Nanobody variants against ribosomal protein uL6

The target is the large ribosomal subunit protein uL6 alpha-beta domain-containing protein from Pentapetalae.

Target sequence: MLHFSSLPNRHHQQRLIIYMEAKFFRFLKIVGVGFKARAEAEGRLLYLKLGYSHEVELAVPPAVRVFCFKNNVVCCTGIDKDRVHQFAAAVRSCKPPEVYKGKGIMYIDEVIKKKEGKRSK

Starting nanobody, numbered sequentially along the chain: QVQLQESGGGLVQPGGSLRLSCAASGFTFEYIGWGWVRQAPGEGREWVSAISTSTGRTYYADSVKGRFTIARDNVKNTLYLLMDSLKSDDTAVYYCARGWIFFPGNDEYYDYWGQGTQVTVSS

Computed backbone of the complex, before any changes:
């Protein structure tokens, strides 16, 4: 098995094959004023504007590719289900949806139960 | 397998200088955040400085800005932290850390950590 930390200069070919043969998809929606996402390097780098003083940058593993739509939807694709889901979870973790206004990054099929006022522990 | 090894720590007088090194092996394109985090005795971790290996941009905590310089040598696969004008409150174990998420100021997104190198600033 190839070790991703030591992949050779052949990653262009592997990324093209993954792009053409992707079987798994995970969609994220980014909600918030001024929040947006962009993909670079043919889906190998992801940049997120999430209201911080800087962009959050994510390296996309070779088994995964990302596509961005309308600056607020991120599609994570690939041939390895676990890696697609792990990457999507990491993207979501950068700004999990808040319970009061629903701002943040969420899976497109995720139901966010908003809260009014207080919560007791 | 990714491995990080720090060196260059030691005992230094206030106002002195040190250069920390972090040699990395097993580097992948998946790991674009590379930086330094320190921990003083009995305290929590404090993010110090980091560089994006994808953009080359560098970031510093306010507490070290202007005194510390982060640099990377791509040929040697080594990260440096040049520390000048050291103060007693810079005393800490300094950890080299790396992650596939680059989130400046936030040490929760590092995936790999070195063992740390002790820096002691006292007269």
């Amino acid at each position: 098995m190839l070790h991703f930390s030591s992949l050779p200069n052949r990653h262009h070919q592997q990324r093209l094959i993954i792009y053409m043969e992707a079987k798994f998809f995970r969609f994220l929606k980014i909600v918030g004023v001024g929040f947006k996402a962009r993909a670079e390097a043919e889906g190998r780098l992801l940049y997120l504007k999430l209201g911080y003083s800087h962009e959050v940058e994510l390296a996309v593993p070779p088994a995964v590719r990302v596509f961005c739509f309308k600056n607020n939807v991120v599609c994570c694709t690939g041939i390895d289900k676990d890696r697609v889901h792990q990457f999507a979870a990491a993207v979501r973790s950068c700004k999990p949806p808040e319970v009061y206004k629903g701002k943040g990054i969420m899976y497109i099929d995720e139901v966010i139960k908003k809260k009014e006022g207080k919560r007791s522990k | 397998q990714v491995q990080l090894q720090e060196s260059g720590g030691g005992l230094v007088q206030p106002g002195g200088s040190l250069r920390l090194s972090c040699a990395a092996s097993g580097f992948t394109f998946e790991y674009i955040g590379w930086g330094w985090v320190r921990q003083a005795p009995g305290e929590g971790r404090e993010w110090v400085s980091a560089i994006s290996t994808s953009t080359g941009r560098t970031y510093y905590a306010d507490s070290v800005k202007g005194r510390f310089t982060i640099a990377r040598d791509n040929v040697k696969n080594t990260l440096y932290l040049l520390m000048d004008s050291l103060k007693s409150d810079d005393t800490a174990v300094y950890y080299c850390a790396r992650g596939w998420i680059f989130f400046p100021g936030n040490d929760e997104y590092y995936d790999y950590w070195g063992q740390g190198t002790q820096v002691t600033v006292s007269s």

Every structure and every effect on binding here comes from a computed model of the interface, not from measurement.

Problem: With the starting nanobody as parent, is F27S + I101W likely to hurt the interaction?

Solution: Yes, it is predicted to hurt. In the binder, CDR3 residue I101 rests against target L58 and A90, while F27 in CDR1 makes no lasting contact. The variant cannot be placed reliably on the target. Tryptophan may be too bulky here, but the two mutations are not separated.

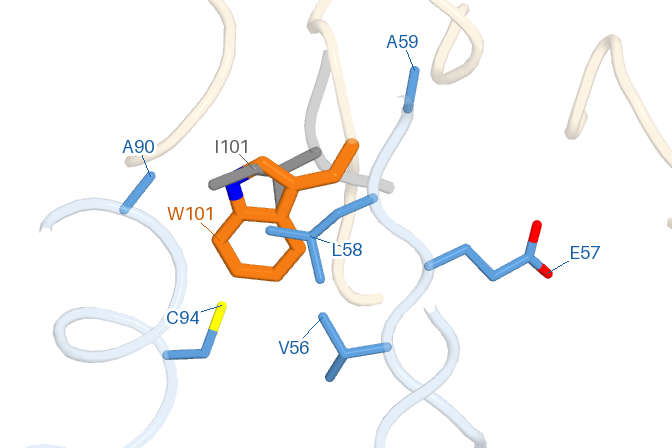
I101W laid onto the parent's pose near target L58 and A90, with the old side chain gray, the new one orange and target residues blue. The close-ups each come from a single predicted structure, whose polar contacts are dashed; some don't hold up in repeat predictions, and the text doesn't count them.

Problem: How does Y109M alter the way the binder recognises the target?

Solution: Predicted recognition worsens. The parent's Y109, in CDR3, lies against target S93 and C94 and hydrogen bonds to the S93 backbone. Methionine yields no dependable pose, perhaps because a flexible chain is a poor substitute for a flat ring.

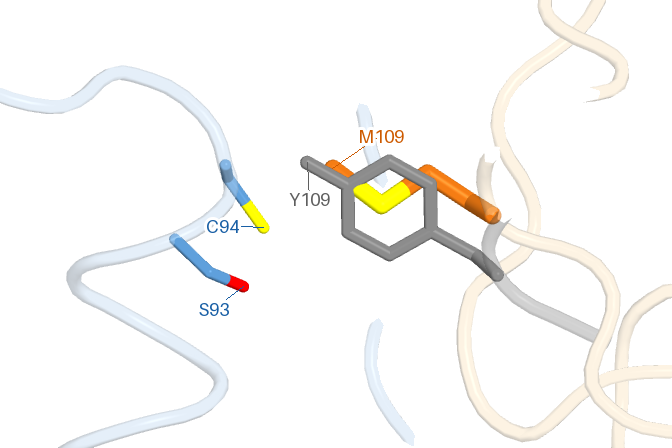
Y109M beside target S93 and C94.

Problem: Is F27I + P104L at least as good as the parent?

Solution: No, it is predicted to fall short. Binder P104, in CDR3, sits against target H54 and hydrogen bonds to it through its backbone, whereas F27 has no steady partner. Losing proline's rigidity may loosen the loop, though the variant's placement is uncertain and F27I could contribute.

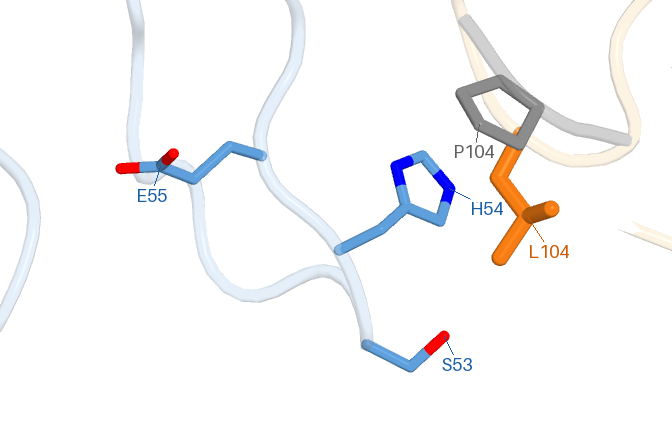
P104L laid onto the parent's pose near target S53, H54 and E55.

Problem: What is the effect of G26R + I101P on binding?

Solution: Unfavourable: modelled binding suffers, and no clear pose emerges. Binder G26, in CDR1, has no regular contact to lose, but I101 meets target L58 and A90. Proline would shorten that hydrophobic reach and constrain the backbone, which may account for part of the loss.

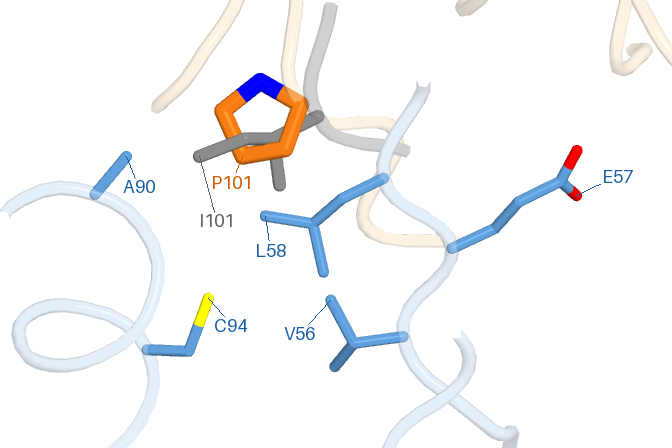
I101P near target V56, L58 and A90.

Problem: Is T28Q + S54K likely to weaken the interaction?

Solution: Yes, a weaker interaction is expected. Binder S54, in CDR2, hydrogen bonds to target E57, while T28 in CDR1 holds no stable contact. Lysine might seem a natural partner for glutamate, yet the pair gives no trustworthy pose. Its length may not suit a site occupied by a short hydroxyl side chain.

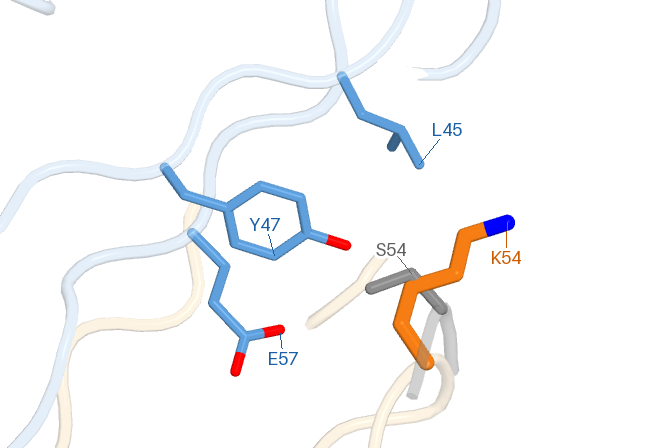
S54K near target L45, Y47 and E57.

Problem: How does G26A + Y59R change recognition of the target?

Solution: Recognition is computed to worsen. The ring of binder Y59, in CDR2, leans on target H54, and G26 has no steady contact. Arginine may cover the histidine less well, but with two mutations and an unresolved pose that remains an inference.

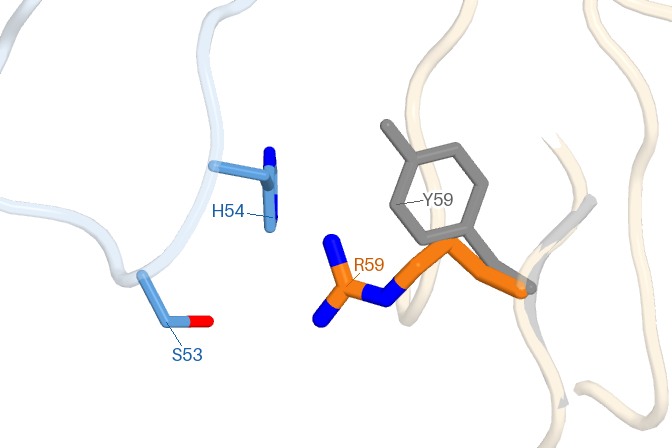
Y59R laid onto the parent's pose beside target S53 and H54.

Problem: A binder must at least match the parent. Does Y109F clear that bar?

Solution: Yes, it is predicted to surpass it, and it becomes the parent. Phenylalanine gives up the hydrogen bond to the target S93 backbone but keeps a ring against S93 and C94. The pose also shifts, with binder W100 leaving target F87 and A90 for P61. The hydroxyl appears dispensable in this setting, and the gain may come from the rearrangement.

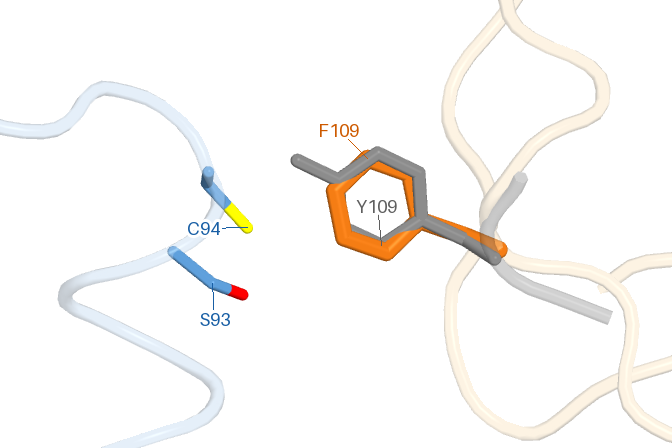
Y109F beside target S93 and C94.

Problem: How would you characterise the effect of R57K + F102P on binding?

Solution: Strongly unfavourable in the prediction, with no reliable pose. In the parent, CDR2 residue R57 forms a salt bridge with target E55, and CDR3 residue F102 lies against target E57, the two backbones joined by a hydrogen bond. Lysine keeps the charge, whereas proline lacks a backbone NH. Disrupted pairing with the target strand is therefore plausible, though not isolated.

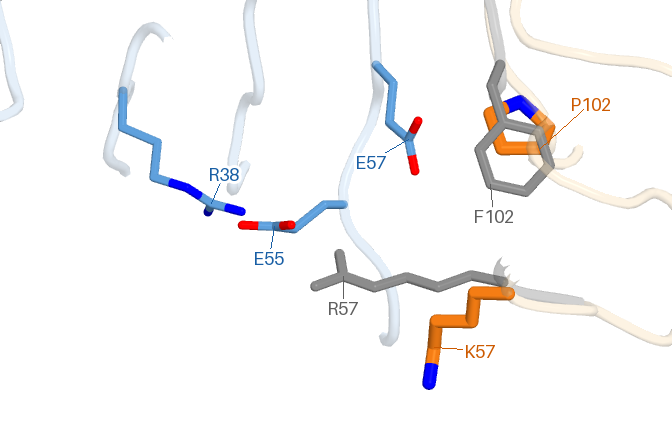
R57K + F102P laid onto the parent's pose near target R38, E55 and E57.

Problem: Is I101K + F102L likely to harm the interaction?

Solution: Yes, the predicted harm is large. Binder I101 and F102 normally lie along target L58 and E57, and the variant finds no convincing position. Lysine brings a charge to a hydrophobic contact, while leucine removes an aromatic face. Either could unsettle this stretch of CDR3.

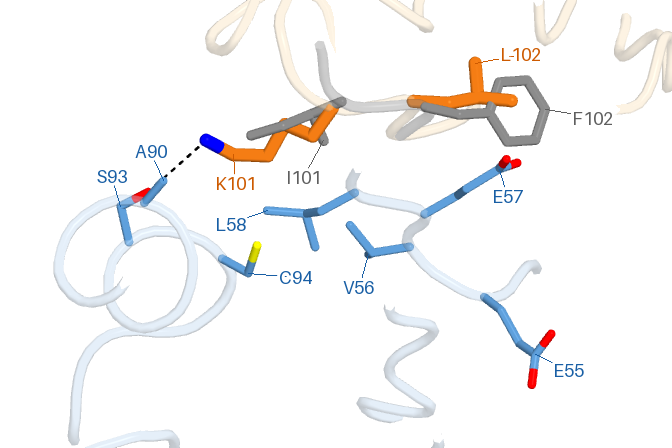
I101K + F102L near target V56, E57, L58 and A90.

Problem: What does I32Y + T55K do to recognition?

Solution: Modelled recognition worsens sharply. Binder I32, in CDR1, fits against target E57, L58 and A59, and T55 in CDR2 hydrogen bonds to E57. Both replacements are larger and may crowd the strand, although their contacts cannot be assigned with confidence.

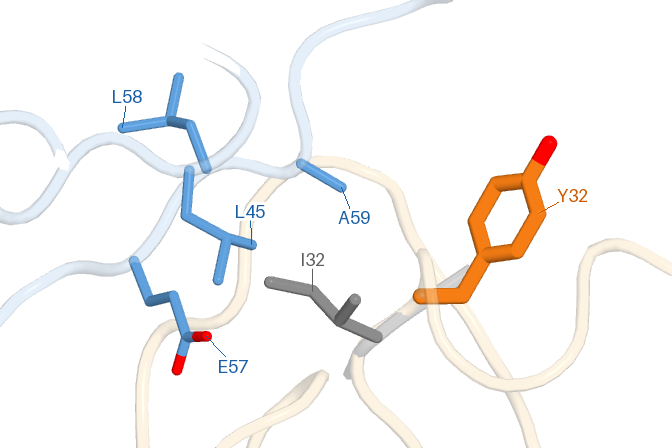
I32Y near target L45, E57, L58 and A59.

Problem: Does S54T + P104L measure up to the parent?

Solution: No, it is predicted to fall far short, and its pose is uncertain. The mutations affect the binder's S54 hydrogen bond to target E57 and its P104 contacts with target H54. Threonine keeps a hydroxyl but adds a methyl group. P104L now appears in two losing pairs, which casts suspicion on it without clearing S54T.

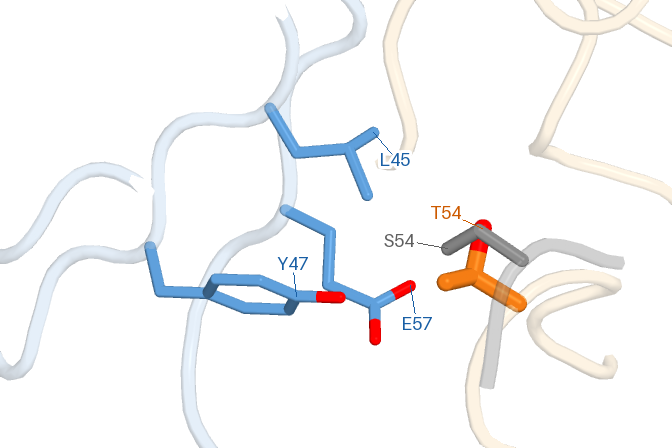
S54T near target L45, Y47 and E57.

Problem: What effect does S54G have on binding?

Solution: An unfavourable one: computed binding declines. Glycine loses the hydrogen bond to target E57 and makes no lasting contact. Binder T55, W100 and I101 gain packing against target E57, F87 and C94 respectively, but this does not compensate. The serine hydroxyl probably matters, and glycine may also loosen CDR2.

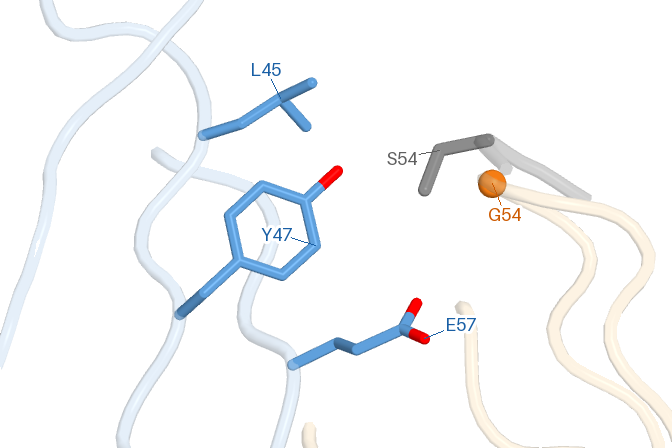
S54G near target L45, Y47 and E57.

Problem: Is W100R + F109I likely to hurt the interaction?

Solution: No, it is predicted to help greatly, and this variant becomes the parent. In CDR3, R100 keeps the backbone hydrogen bond with target A59 but loses tryptophan's contact with P61. I109 no longer holds target S93 and C94, while binder T55 gains packing against target E57. These contacts do not explain so large a gain, and neither mutation can take the credit alone.

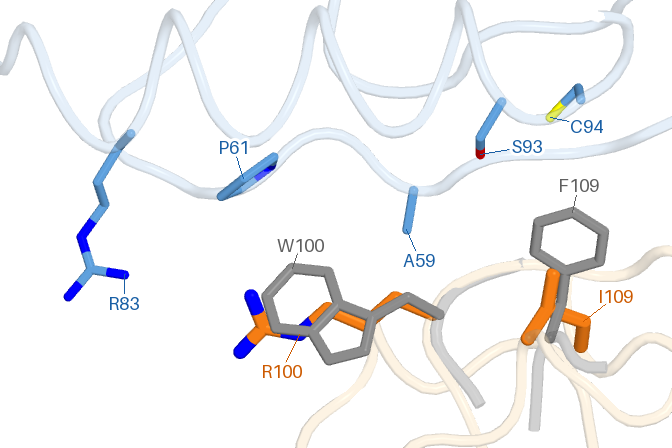
W100R + F109I with target A59, P61, R83, S93 and C94.

Problem: How does E30D + I109Y alter recognition of the target?

Solution: Predicted recognition improves, and both mutations pass into the new parent. Where I109 has no steady contact, tyrosine hydrogen bonds to target S93, including its backbone. Binder position 30, in CDR1, only grazes target A59 with either acidic residue. The new bonds offer a plausible explanation, but E30D may contribute.

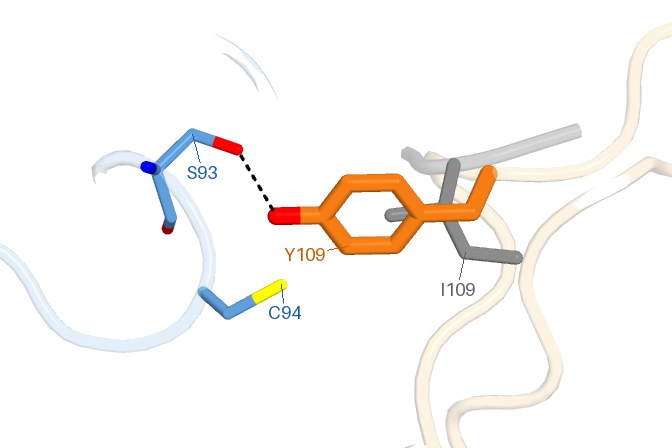
I109Y beside target S93 and C94.

Problem: Does P104H give a binder at least as good as the parent?

Solution: No, the prediction puts it far below. Binder P104 supplies both packing and a backbone hydrogen bond at target H54, and histidine leaves no credible pose. This single mutation agrees with both P104L pairs, suggesting that proline's compact ring holds CDR3 in a suitable shape.

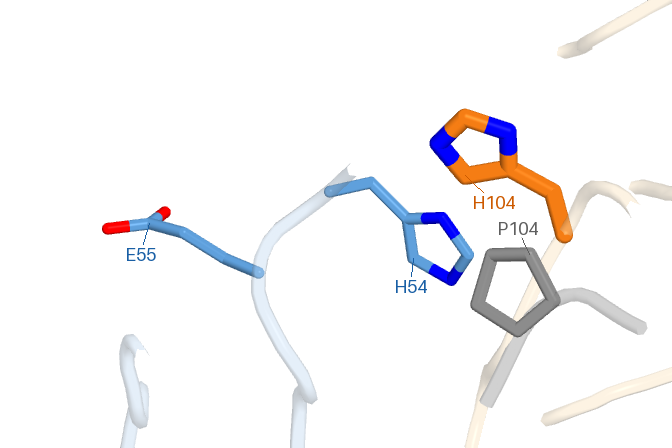
P104H beside target H54 and E55.

Problem: How would you describe the effect of F103W on binding?

Solution: Unfavourable: binding is expected to suffer. At this CDR3 position, both rings nestle among target Y52, H54, V56 and C94. With tryptophan, however, binder Y109 loses a hydrogen bond to target S93. The larger ring may fit only by disturbing a nearby contact.

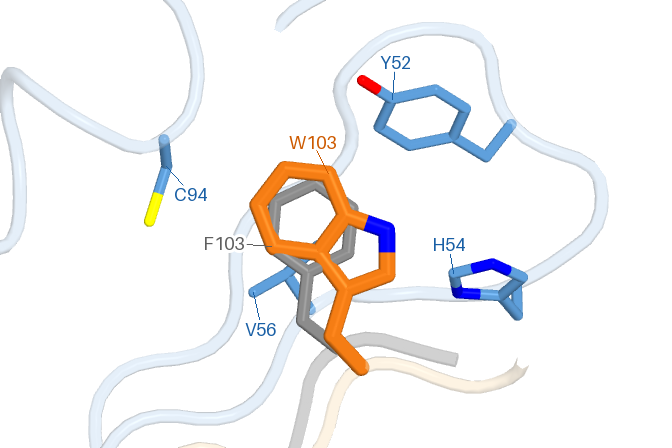
F103W among target Y52, H54, V56 and C94.

Problem: In the present parent, is Y109M likely to weaken the interaction?

Solution: Yes, it is predicted to weaken it. Methionine merely brushes target S93 and C94 and does not reproduce tyrosine's hydrogen bonds. It loses to tyrosine in two backgrounds, whereas phenylalanine wins in one, so the ring may matter as well as the hydroxyl.

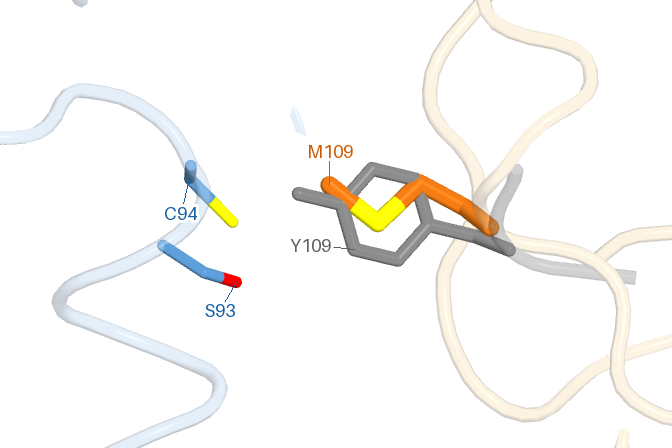
Y109M next to target S93 and C94.

Problem: How does S52Y affect the way the binder recognises the target?

Solution: Computed recognition becomes much worse. Binder S52, in CDR2, hydrogen bonds to target E57, and the variant cannot be positioned with confidence. Tyrosine also has a hydroxyl, but carries it far out on a ring that is probably too large for the site.

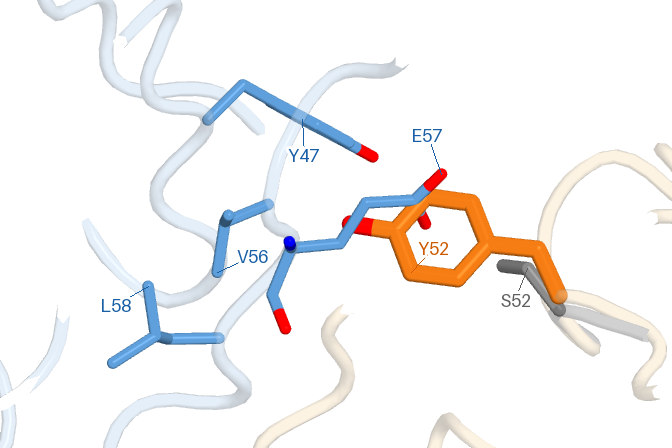
S52Y laid onto the parent's pose near target Y47, V56, E57 and L58.

The best design overall is the starting nanobody with E30D + W100R, position 109 having returned to tyrosine. Its predicted binding is far better than that of the start, and its interface is modelled with confidence.

Final sequence: QVQLQESGGGLVQPGGSLRLSCAASGFTFDYIGWGWVRQAPGEGREWVSAISTSTGRTYYADSVKGRFTIARDNVKNTLYLLMDSLKSDDTAVYYCARGRIFFPGNDEYYDYWGQGTQVTVSS

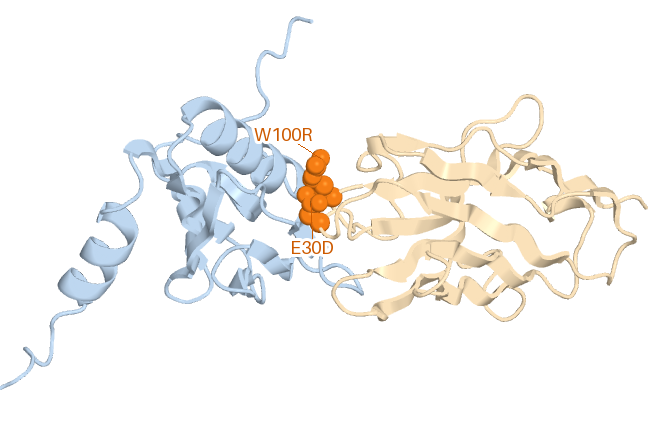
The whole final complex, with the target pale blue, the binder pale orange and the side chains changed by E30D + W100R as orange spheres.

The predictions favour a binder that follows the target from H54 to A59. Binder positions 100 and 102 pair their backbones with target A59 and E57, while I32 and I101 supply hydrophobic contact with L58. The best design has arginine at 100 and phenylalanine at 102, though neither is tested alone. The binder's short hydroxyl residues S52, S54 and T55 surround target E57, and its R57 pairs with target E55. Around target H54, the favoured binder residues are proline at 104, phenylalanine at 103 and, less certainly, tyrosine at 59. An aromatic ring at binder 109 suits target S93 and C94.

Single mutations argue against tyrosine at 52, glycine at 54, tryptophan at 103, histidine at 104 and methionine at 109. Paired mutations add more tentative warnings against proline at 101 or 102, charge or bulk at 101, and larger side chains at 32, 54 and 55.